The target is a bacterial DDE domain-containing protein, from a family named for the acidic residues that typically hold catalytic metal ions. The site considered here spans several helices, a group of strands and their adjoining loops, and offers a mixture of hydrophobic, charged and backbone groups.

Target sequence: MNHFKGKQFQQDVIIVAVGYYLRYNLSYREVQELLYDRGINVSHTTIYRWVQEYGKLLYQIWKKKNKKSFYSWKMDETYIKIKGKWHYLYRAIDADGLTLDIWLRKKTGHTSSLCFS

The starting design was a 75-residue minibinder: PSRLETLLFTLFLELARAKSEEEAQEILKLLIKLVAQEEDEEEIIETISFGILIIDIVTGGPFDGKNLEIDIDAQ

This is the structural model for those sequences.
Amino acid sequence: MNHFKGKQFQQDVIIVAVGYYLRYNLSYREVQELLYDRGINVSHTTIYRWVQEYGKLLYQIWKKKNKKSFYSWKMDETYIKIKGKWHYLYRAIDADGLTLDIWLRKKTGHTSSLCFS
Amino acid sequence: PSRLETLLFTLFLELARAKSEEEAQEILKLLIKLVAQEEDEEEIIETISFGILIIDIVTGGPFDGKNLEIDIDAQ
Repeated sequence: MNHFKGKQFQQDVIIVAVGYYLRYNLSYREVQELLYDRGINVSHTTIYRWVQEYGKLLYQIWKKKNKKSFYSWKMDETYIKIKGKWHYLYRAIDADGLTLDIWLRKKTGHTSSLCFS
Repeated sequence: PSRLETLLFTLFLELARAKSEEEAQEILKLLIKLVAQEEDEEEIIETISFGILIIDIVTGGPFDGKNLEIDIDAQ
């Protein structure tokens, strides 16, 4: 998908601003301040509209959503060691390639061959 | 917002603006090392998940994290 040409700046700002609003429970004005400190001048009303337009999608992805969708899902080969324990990265993606959910599972035993699920 | 939240905001914005998959991987590694200071494993996972989501959306496809190996228990 080639949305980067006409909307690269707006899309990247929207994703981060809306995600931060939802993740850290900030006010729209606090998000505005974070953006302003980085040279990005948008009104808190614009941020409100972004949250209304994109917030449900990002919230569902961010908070691990309902399991009853038609997902194509994909096992990632990414391993992350957290507190001395290795974890596998798993993703649920839709037919358009959009990541809908991400989770980690602890690696037990020796190898990464958990794969026949 | 806390100092950690402010630093993470900067990294997330840089991540969304990454010009290559290699740059995105390096920024993601920095983000993971920063968040590894947290005690809450679920918060660490959620922060990493948000970073990967940003990459996937911006690049239009699943981020290839092959051979990404990060040790965060050196706290």

Nothing here was measured in an experiment; the structures and the effects on binding are all computational predictions. Each trial altered the baseline, meaning the best design up to that point. The starting design could not be placed on the target with confidence.

Trial 1 combined F9->W in the binder's first helix with S49->W in its third. For this binder, the pair was predicted to hinder binding. Both changes added a bulky indole ring, but neither design had a reliable placement, so no contact could explain the loss.

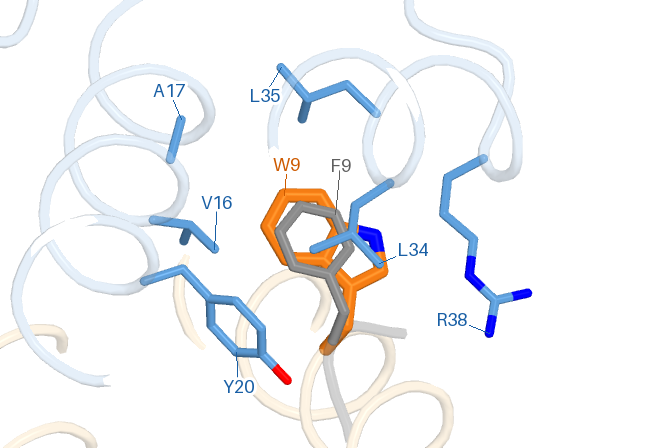
The change F9->W near target V16, Y20, L34 and L35, with the old side chain gray, the new one orange and the target's residues blue. Only one of the repeated predictions is pictured each time, with dashes for its possible hydrogen bonds; the discussion ignores those that don't recur across predictions.

Trial 2 tried F9->E with D56->V, and predicted affinity declined from the baseline. An aromatic ring became an acid in the first helix, while an acid became a hydrophobic group in the third. The position on the target remained uncertain, leaving the cause open.

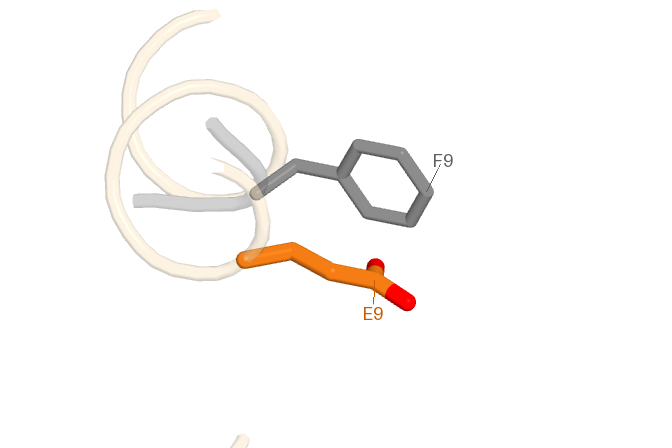
The change F9->E, with the old binder laid onto the new pose and no target residue close enough to draw.

Trial 3 made F12->Y in the first helix and E41->I in the third. Per the model, this probably boosted affinity for the target. The binder now had a defined placement, in which Y12 lay against target V16 and Y20 and hydrogen-bonded to target R23. Tyrosine suits such a spot because it keeps a nonpolar ring while adding a polar tip. I41 had no consistent partner, but the two changes were not tested apart, so neither can take sole credit. Both were carried forward.

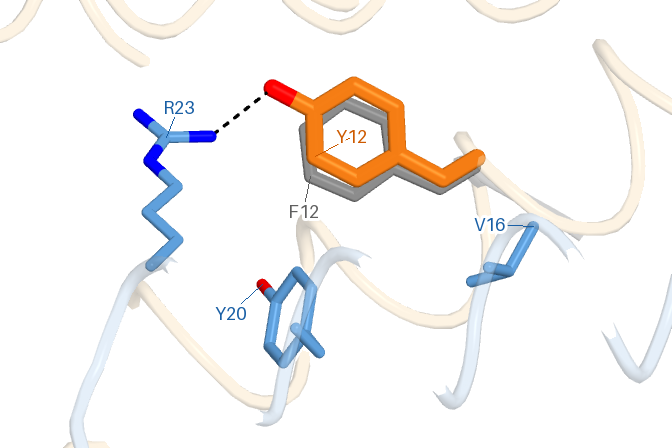
The change F12->Y beside target V16, Y20 and R23.

Trial 4 introduced I48->W and F50->M in the third helix. Predicted engagement of the target waned sharply. Binder I48 had rested on target L89 and I102, and binder F50 on target V16, G19, Y20 and W62; the variant could no longer be placed reliably. Tryptophan may have been too large for the first patch, or methionine a poor substitute for a flat ring at the second.

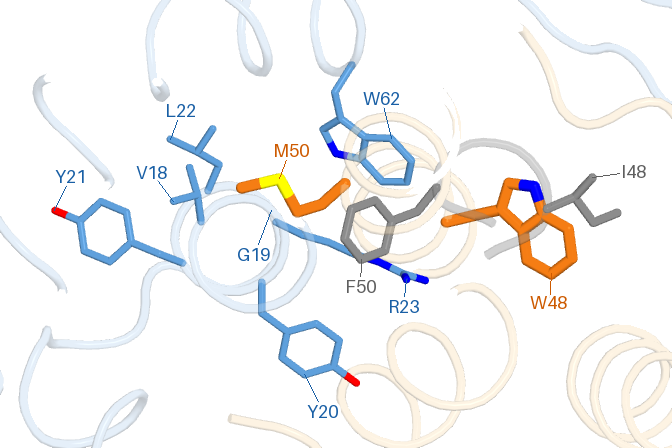
The changes F50->M and I48->W laid onto the earlier design's pose, near target G19, Y20, R23 and W62.

Trial 5 tested L68->F in the loop after the third helix, a change predicted to be binding-neutral. Leucine and phenylalanine both leaned on target T78, so the larger ring found no new partner. The baseline kept leucine.

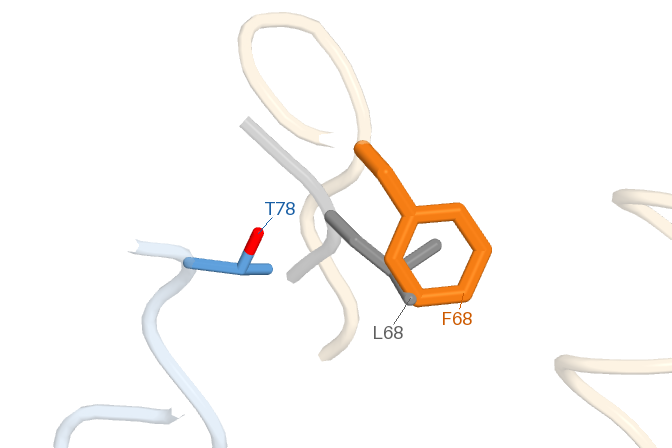
The change L68->F next to target T78.

Trial 6 brought together E5->L, D56->E, I57->L and G65->L. Predicted affinity improved over the baseline. In the first helix, L5 preserved the contact with target Y24 and a hydrogen bond, involving backbone, with target Y20. In the third, E56 kept the hydrogen bonds to target T99, and its longer side chain also reached target L98. Binder L57 stayed on target I15 but traded target F4 for I61. In the loop, G65 had only grazed the target, whereas L65 settled against target T78 and R91.

Elsewhere, binder E43 gained a hydrogen bond with target R23, and binder F9 lost touch with target R38. Added nonpolar contact is a plausible reason for the gain, though no single change was isolated. All four entered the baseline.

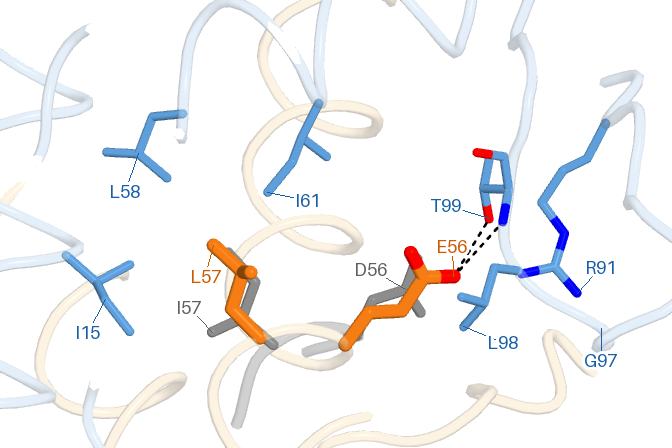
The changes I57->L and D56->E among target I15, I61, L98 and T99.

Trial 7 combined R17->A, E39->K, N67->D and E69->L. Per the model, these probably did not alter affinity. Alanine removed the first helix's salt bridge to target D12, and the charge reversal at loop position 39 replaced a salt bridge to target K83 with a backbone hydrogen bond. Position 67 still had no steady partner, and 69 still only brushed target Y79. Binder Y12, E43 and L57 lost hydrogen bonds, while binder I41, I54 and V58 gained contacts. Gains may have offset losses, or the salt bridges may have contributed little. None of the changes was kept.

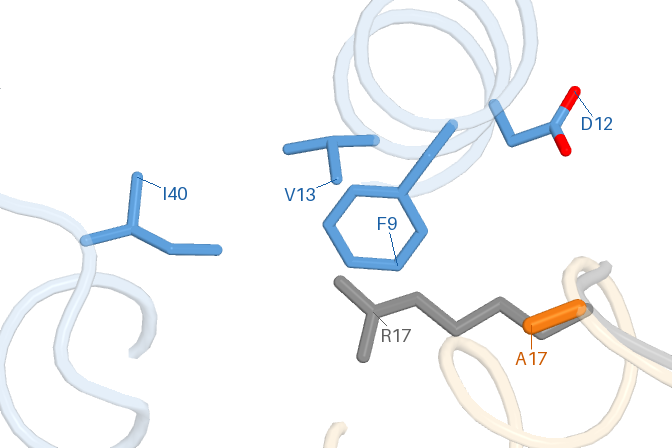
The change R17->A near target F9, D12, V13 and I40.

Trial 8 made L5->F and L13->M, both in the first helix, and modelled engagement of the target weakened. F5 reached further than leucine, adding target L26 and L34, but binder P1 and T6 lost their hold on that same L34. M13 retained target V13 and V16 and let go of target R38, which binder F9 picked up. Binder E43 also lost a hydrogen bond with target R23. The larger ring may have displaced its neighbors, although the methionine could equally have been responsible.

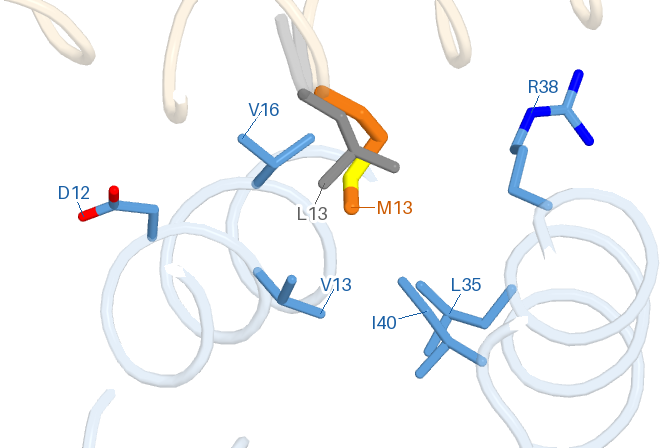
The change L13->M near target V13, V16 and R38.

Trial 9 reversed a loop charge with K66->E. For this binder, the reversal was computed to be binding-neutral. Either residue merely skimmed target T78, which suggests that charge mattered little here. Lysine stayed.

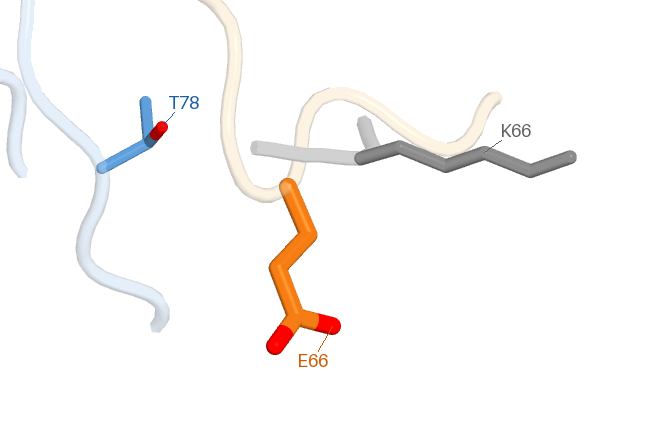
The change K66->E beside target T78.

Trial 10 tested F9->Y alone, and predicted affinity fell far below the baseline. The ring still sat among target V16, Y20, L34 and L35, but its residue's backbone hydrogen bond with target Y20 disappeared, as did a distant one between binder I70 and target K81. Burying a hydroxyl without a partner is costly, and that is a likely explanation in this hydrophobic pocket. The same substitution had been part of a gain at position 12, where an arginine was available to bond with it.

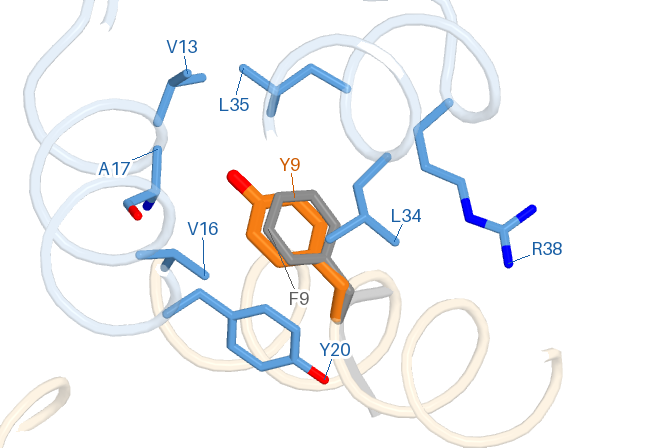
The change F9->Y surrounded by target V16, Y20, L34 and L35.

Trial 11 tried L65->I, which the model suggested probably left affinity unaltered. Isoleucine kept the loop's contacts with target T78 and R91 and added target D76, while binder L57 lost a hydrogen bond with target N2. Either branched shape seemed to serve, and leucine was retained.

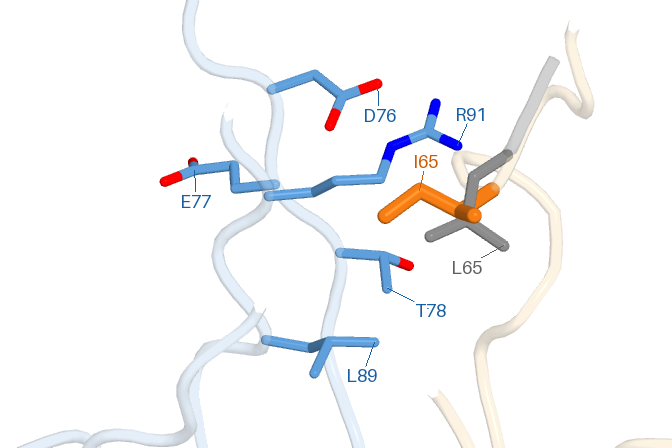
The change L65->I near target D76, T78 and R91.

Trial 12 made L68->K, and predicted engagement of the target intensified. Leucine had by now only a light touch on target T78 and Y79, whereas K68 formed a backbone-to-backbone hydrogen bond with target Y79. Binder I70 gained contact with target T78, and binder A36 replaced E39 against target K83. Since the new bond used main-chain atoms, lysine perhaps acted indirectly, letting the loop lie along the target's strand in a way leucine and phenylalanine had not. K68 was carried forward.

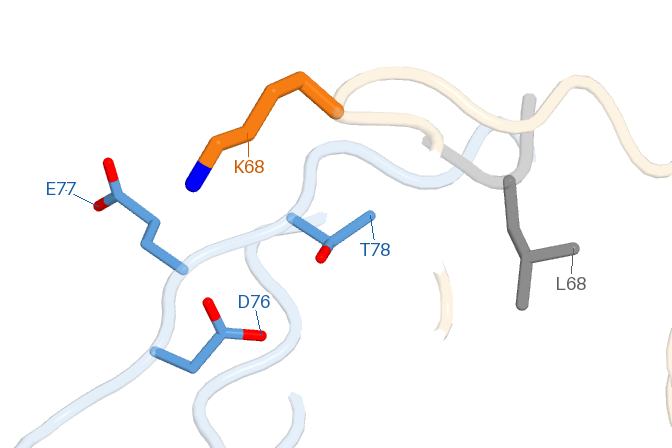
The change L68->K near target D76, E77 and T78, with the old binder laid onto the new pose.

Trial 13 shortened a side chain in the third helix with V58->A. For this binder, that was predicted to hinder binding severely. Valine had been only marginally in contact with target Q11 and I15, as alanine was with target D12 and I15, and binder A36 came away from target K83. These small shifts do not explain so large a loss. Valine may have been supporting the binder's own fold.

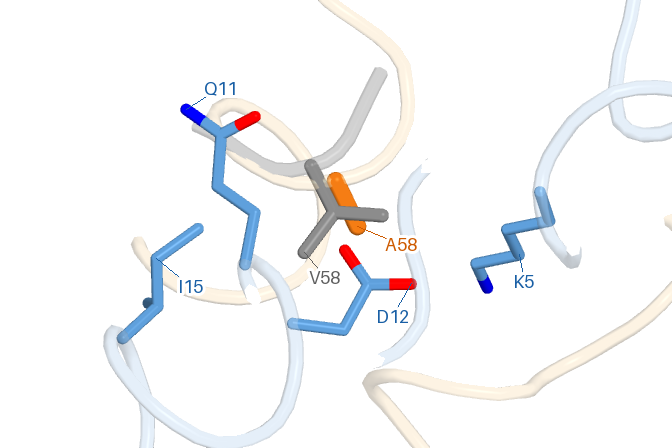
The change V58->A near target Q11, D12 and I15.

Trial 14 trimmed the same helix with I54->V, and predicted affinity showed no real departure from the baseline. Both residues contacted target V16, and binder S49 gained a contact with target I102. The extra carbon appeared dispensable, but the baseline kept isoleucine.

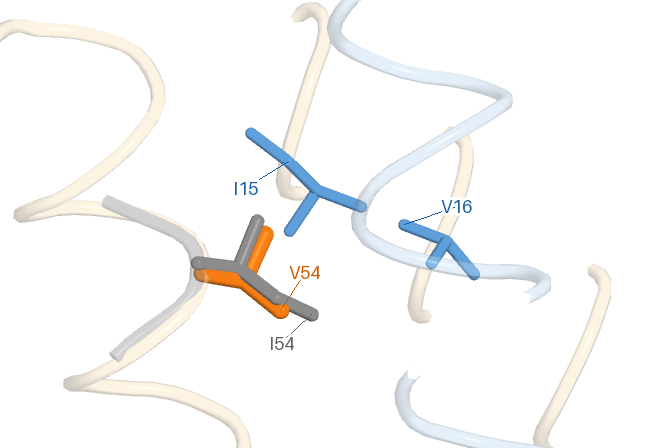
The change I54->V beside target I15 and V16.

Trial 15 tested I72->M, just past the binder's strand. Per the model, this probably lowered affinity. Methionine maintained the backbone pairing with target K81 and the contact with target I80, but lost target I82. Binder I44 also slipped off target L104, and binder E39 took over from A36 at target K83. Compact, branched isoleucine seems to have filled this hydrophobic patch better than a flexible chain.

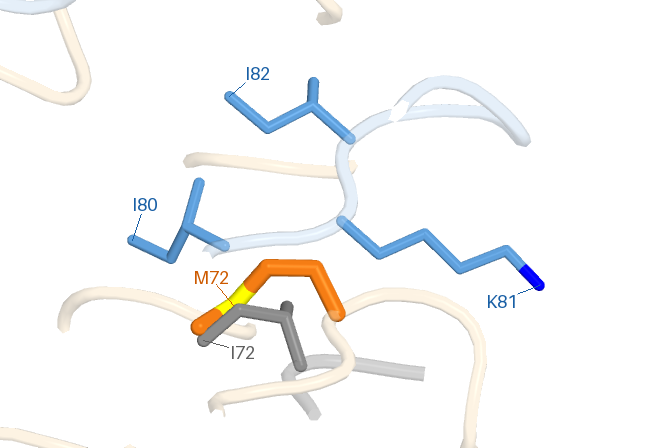
The change I72->M alongside target I80, K81 and I82.

Trial 16 combined E43->Q, T47->N, F63->L and D71->N. Computed engagement of the target dropped steeply. In the third helix, E43 had made a salt bridge with target R23 and a hydrogen bond with target Y24; uncharged Q43 only grazed that tyrosine. N47 bonded to target Y24, where T47 had bonded to target R23. Binder Y12 lost its bond to the arginine too, although binder E46 gained one. L63 and N71 preserved their predecessors' contacts with target R91 and K81, respectively. Disruption of the polar network around target R23 is the most apparent explanation, but the four changes were not separated.

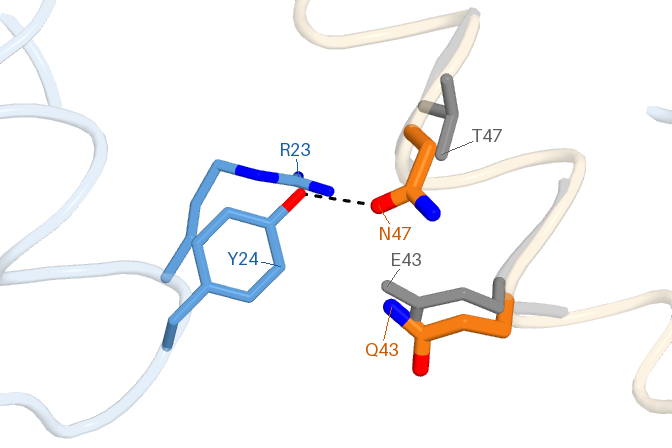
The changes E43->Q and T47->N near target R23 and Y24.

Trial 17 removed a loop side chain with N67->G. For this binder, the change was predicted to help binding. Asparagine had scarcely met target T78, but glycine made a backbone-to-backbone hydrogen bond with target E77, extending the pairing along the strand. Binder A36 now hydrogen-bonded with target K83, and binder S49 and F50 gained contacts with target I102 and V16, respectively. Glycine permits backbone angles that are difficult for asparagine or the aspartate tried earlier, which may have let the loop align. G67 joined the baseline.

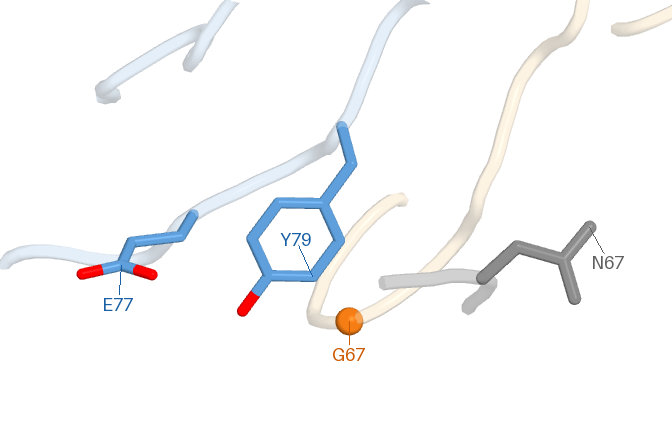
The change N67->G near target E77 and Y79, with the old binder laid onto the new pose.

Trial 18 tried K68->H, and predicted affinity declined from the baseline. The backbone bond to target Y79 survived, so that bond alone could not account for lysine's advantage. The losses lay elsewhere: binder A36 and L65 gave up hydrogen bonds with target K83 and T78, and binder F50 left target V16. Lysine's flexibility or positive charge may suit a spot near the target's acidic D76 and E77, though no salt bridge was seen.

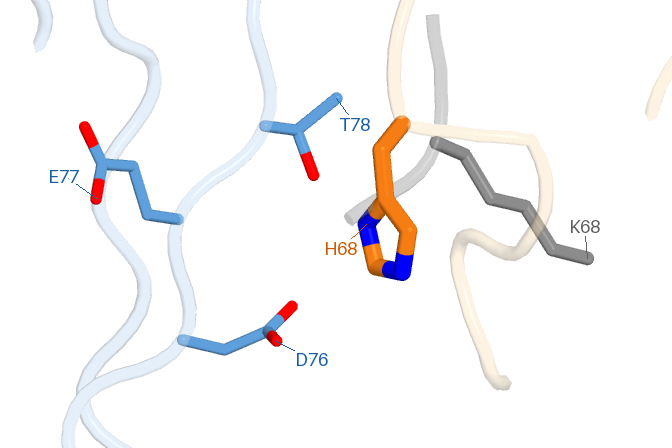
The change K68->H near target D76, E77 and T78.

The best design overall came from trial 17 and carried E5->L, F12->Y, E41->I, D56->E, I57->L, G65->L, N67->G and L68->K. It had a confidently modelled interface and was predicted to bind far better than the starting design.

Final sequence: PSRLLTLLFTLYLELARAKSEEEAQEILKLLIKLVAQEEDIEEIIETISFGILIIELVTGGPFDLKGKEIDIDAQ

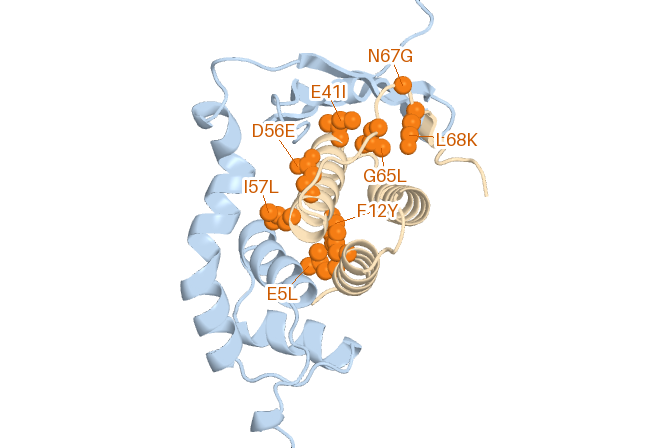
The whole final complex, with the target pale blue, the binder pale orange and side chains that differ from the start as orange spheres.

Against this target, the predictions favor hydrophobic contact with the helices, combined with backbone pairing along a strand. In the binder's first helix, they favor phenylalanine at 9, in the pocket of target V16, Y20, L34 and L35, with leucines at 5 and 13. In the third helix, the preferred design uses I48 against target L89 and I102, F50 against target V16 and W62, and L57 against target I15 and I61. Its polar groups have specific partners: binder Y12, E43 and T47 meet target R23, and binder E56 meets target T99. Most of these residues were tested only in combination, so their individual shares remain uncertain.

Along target E77 to K81, the predictions favor a binder chain that can pair through its backbone, with leucine or isoleucine at 65, glycine at 67, lysine at 68 and isoleucine at 72. They tolerate either charge at binder position 66 and a smaller branched residue at 54. They disfavor a hydroxyl on the ring at 9, alanine in place of valine at 58, histidine at 68 and methionine at 72, and, more tentatively, tryptophan at 48 together with methionine at 50, or changes that weaken the network around target R23.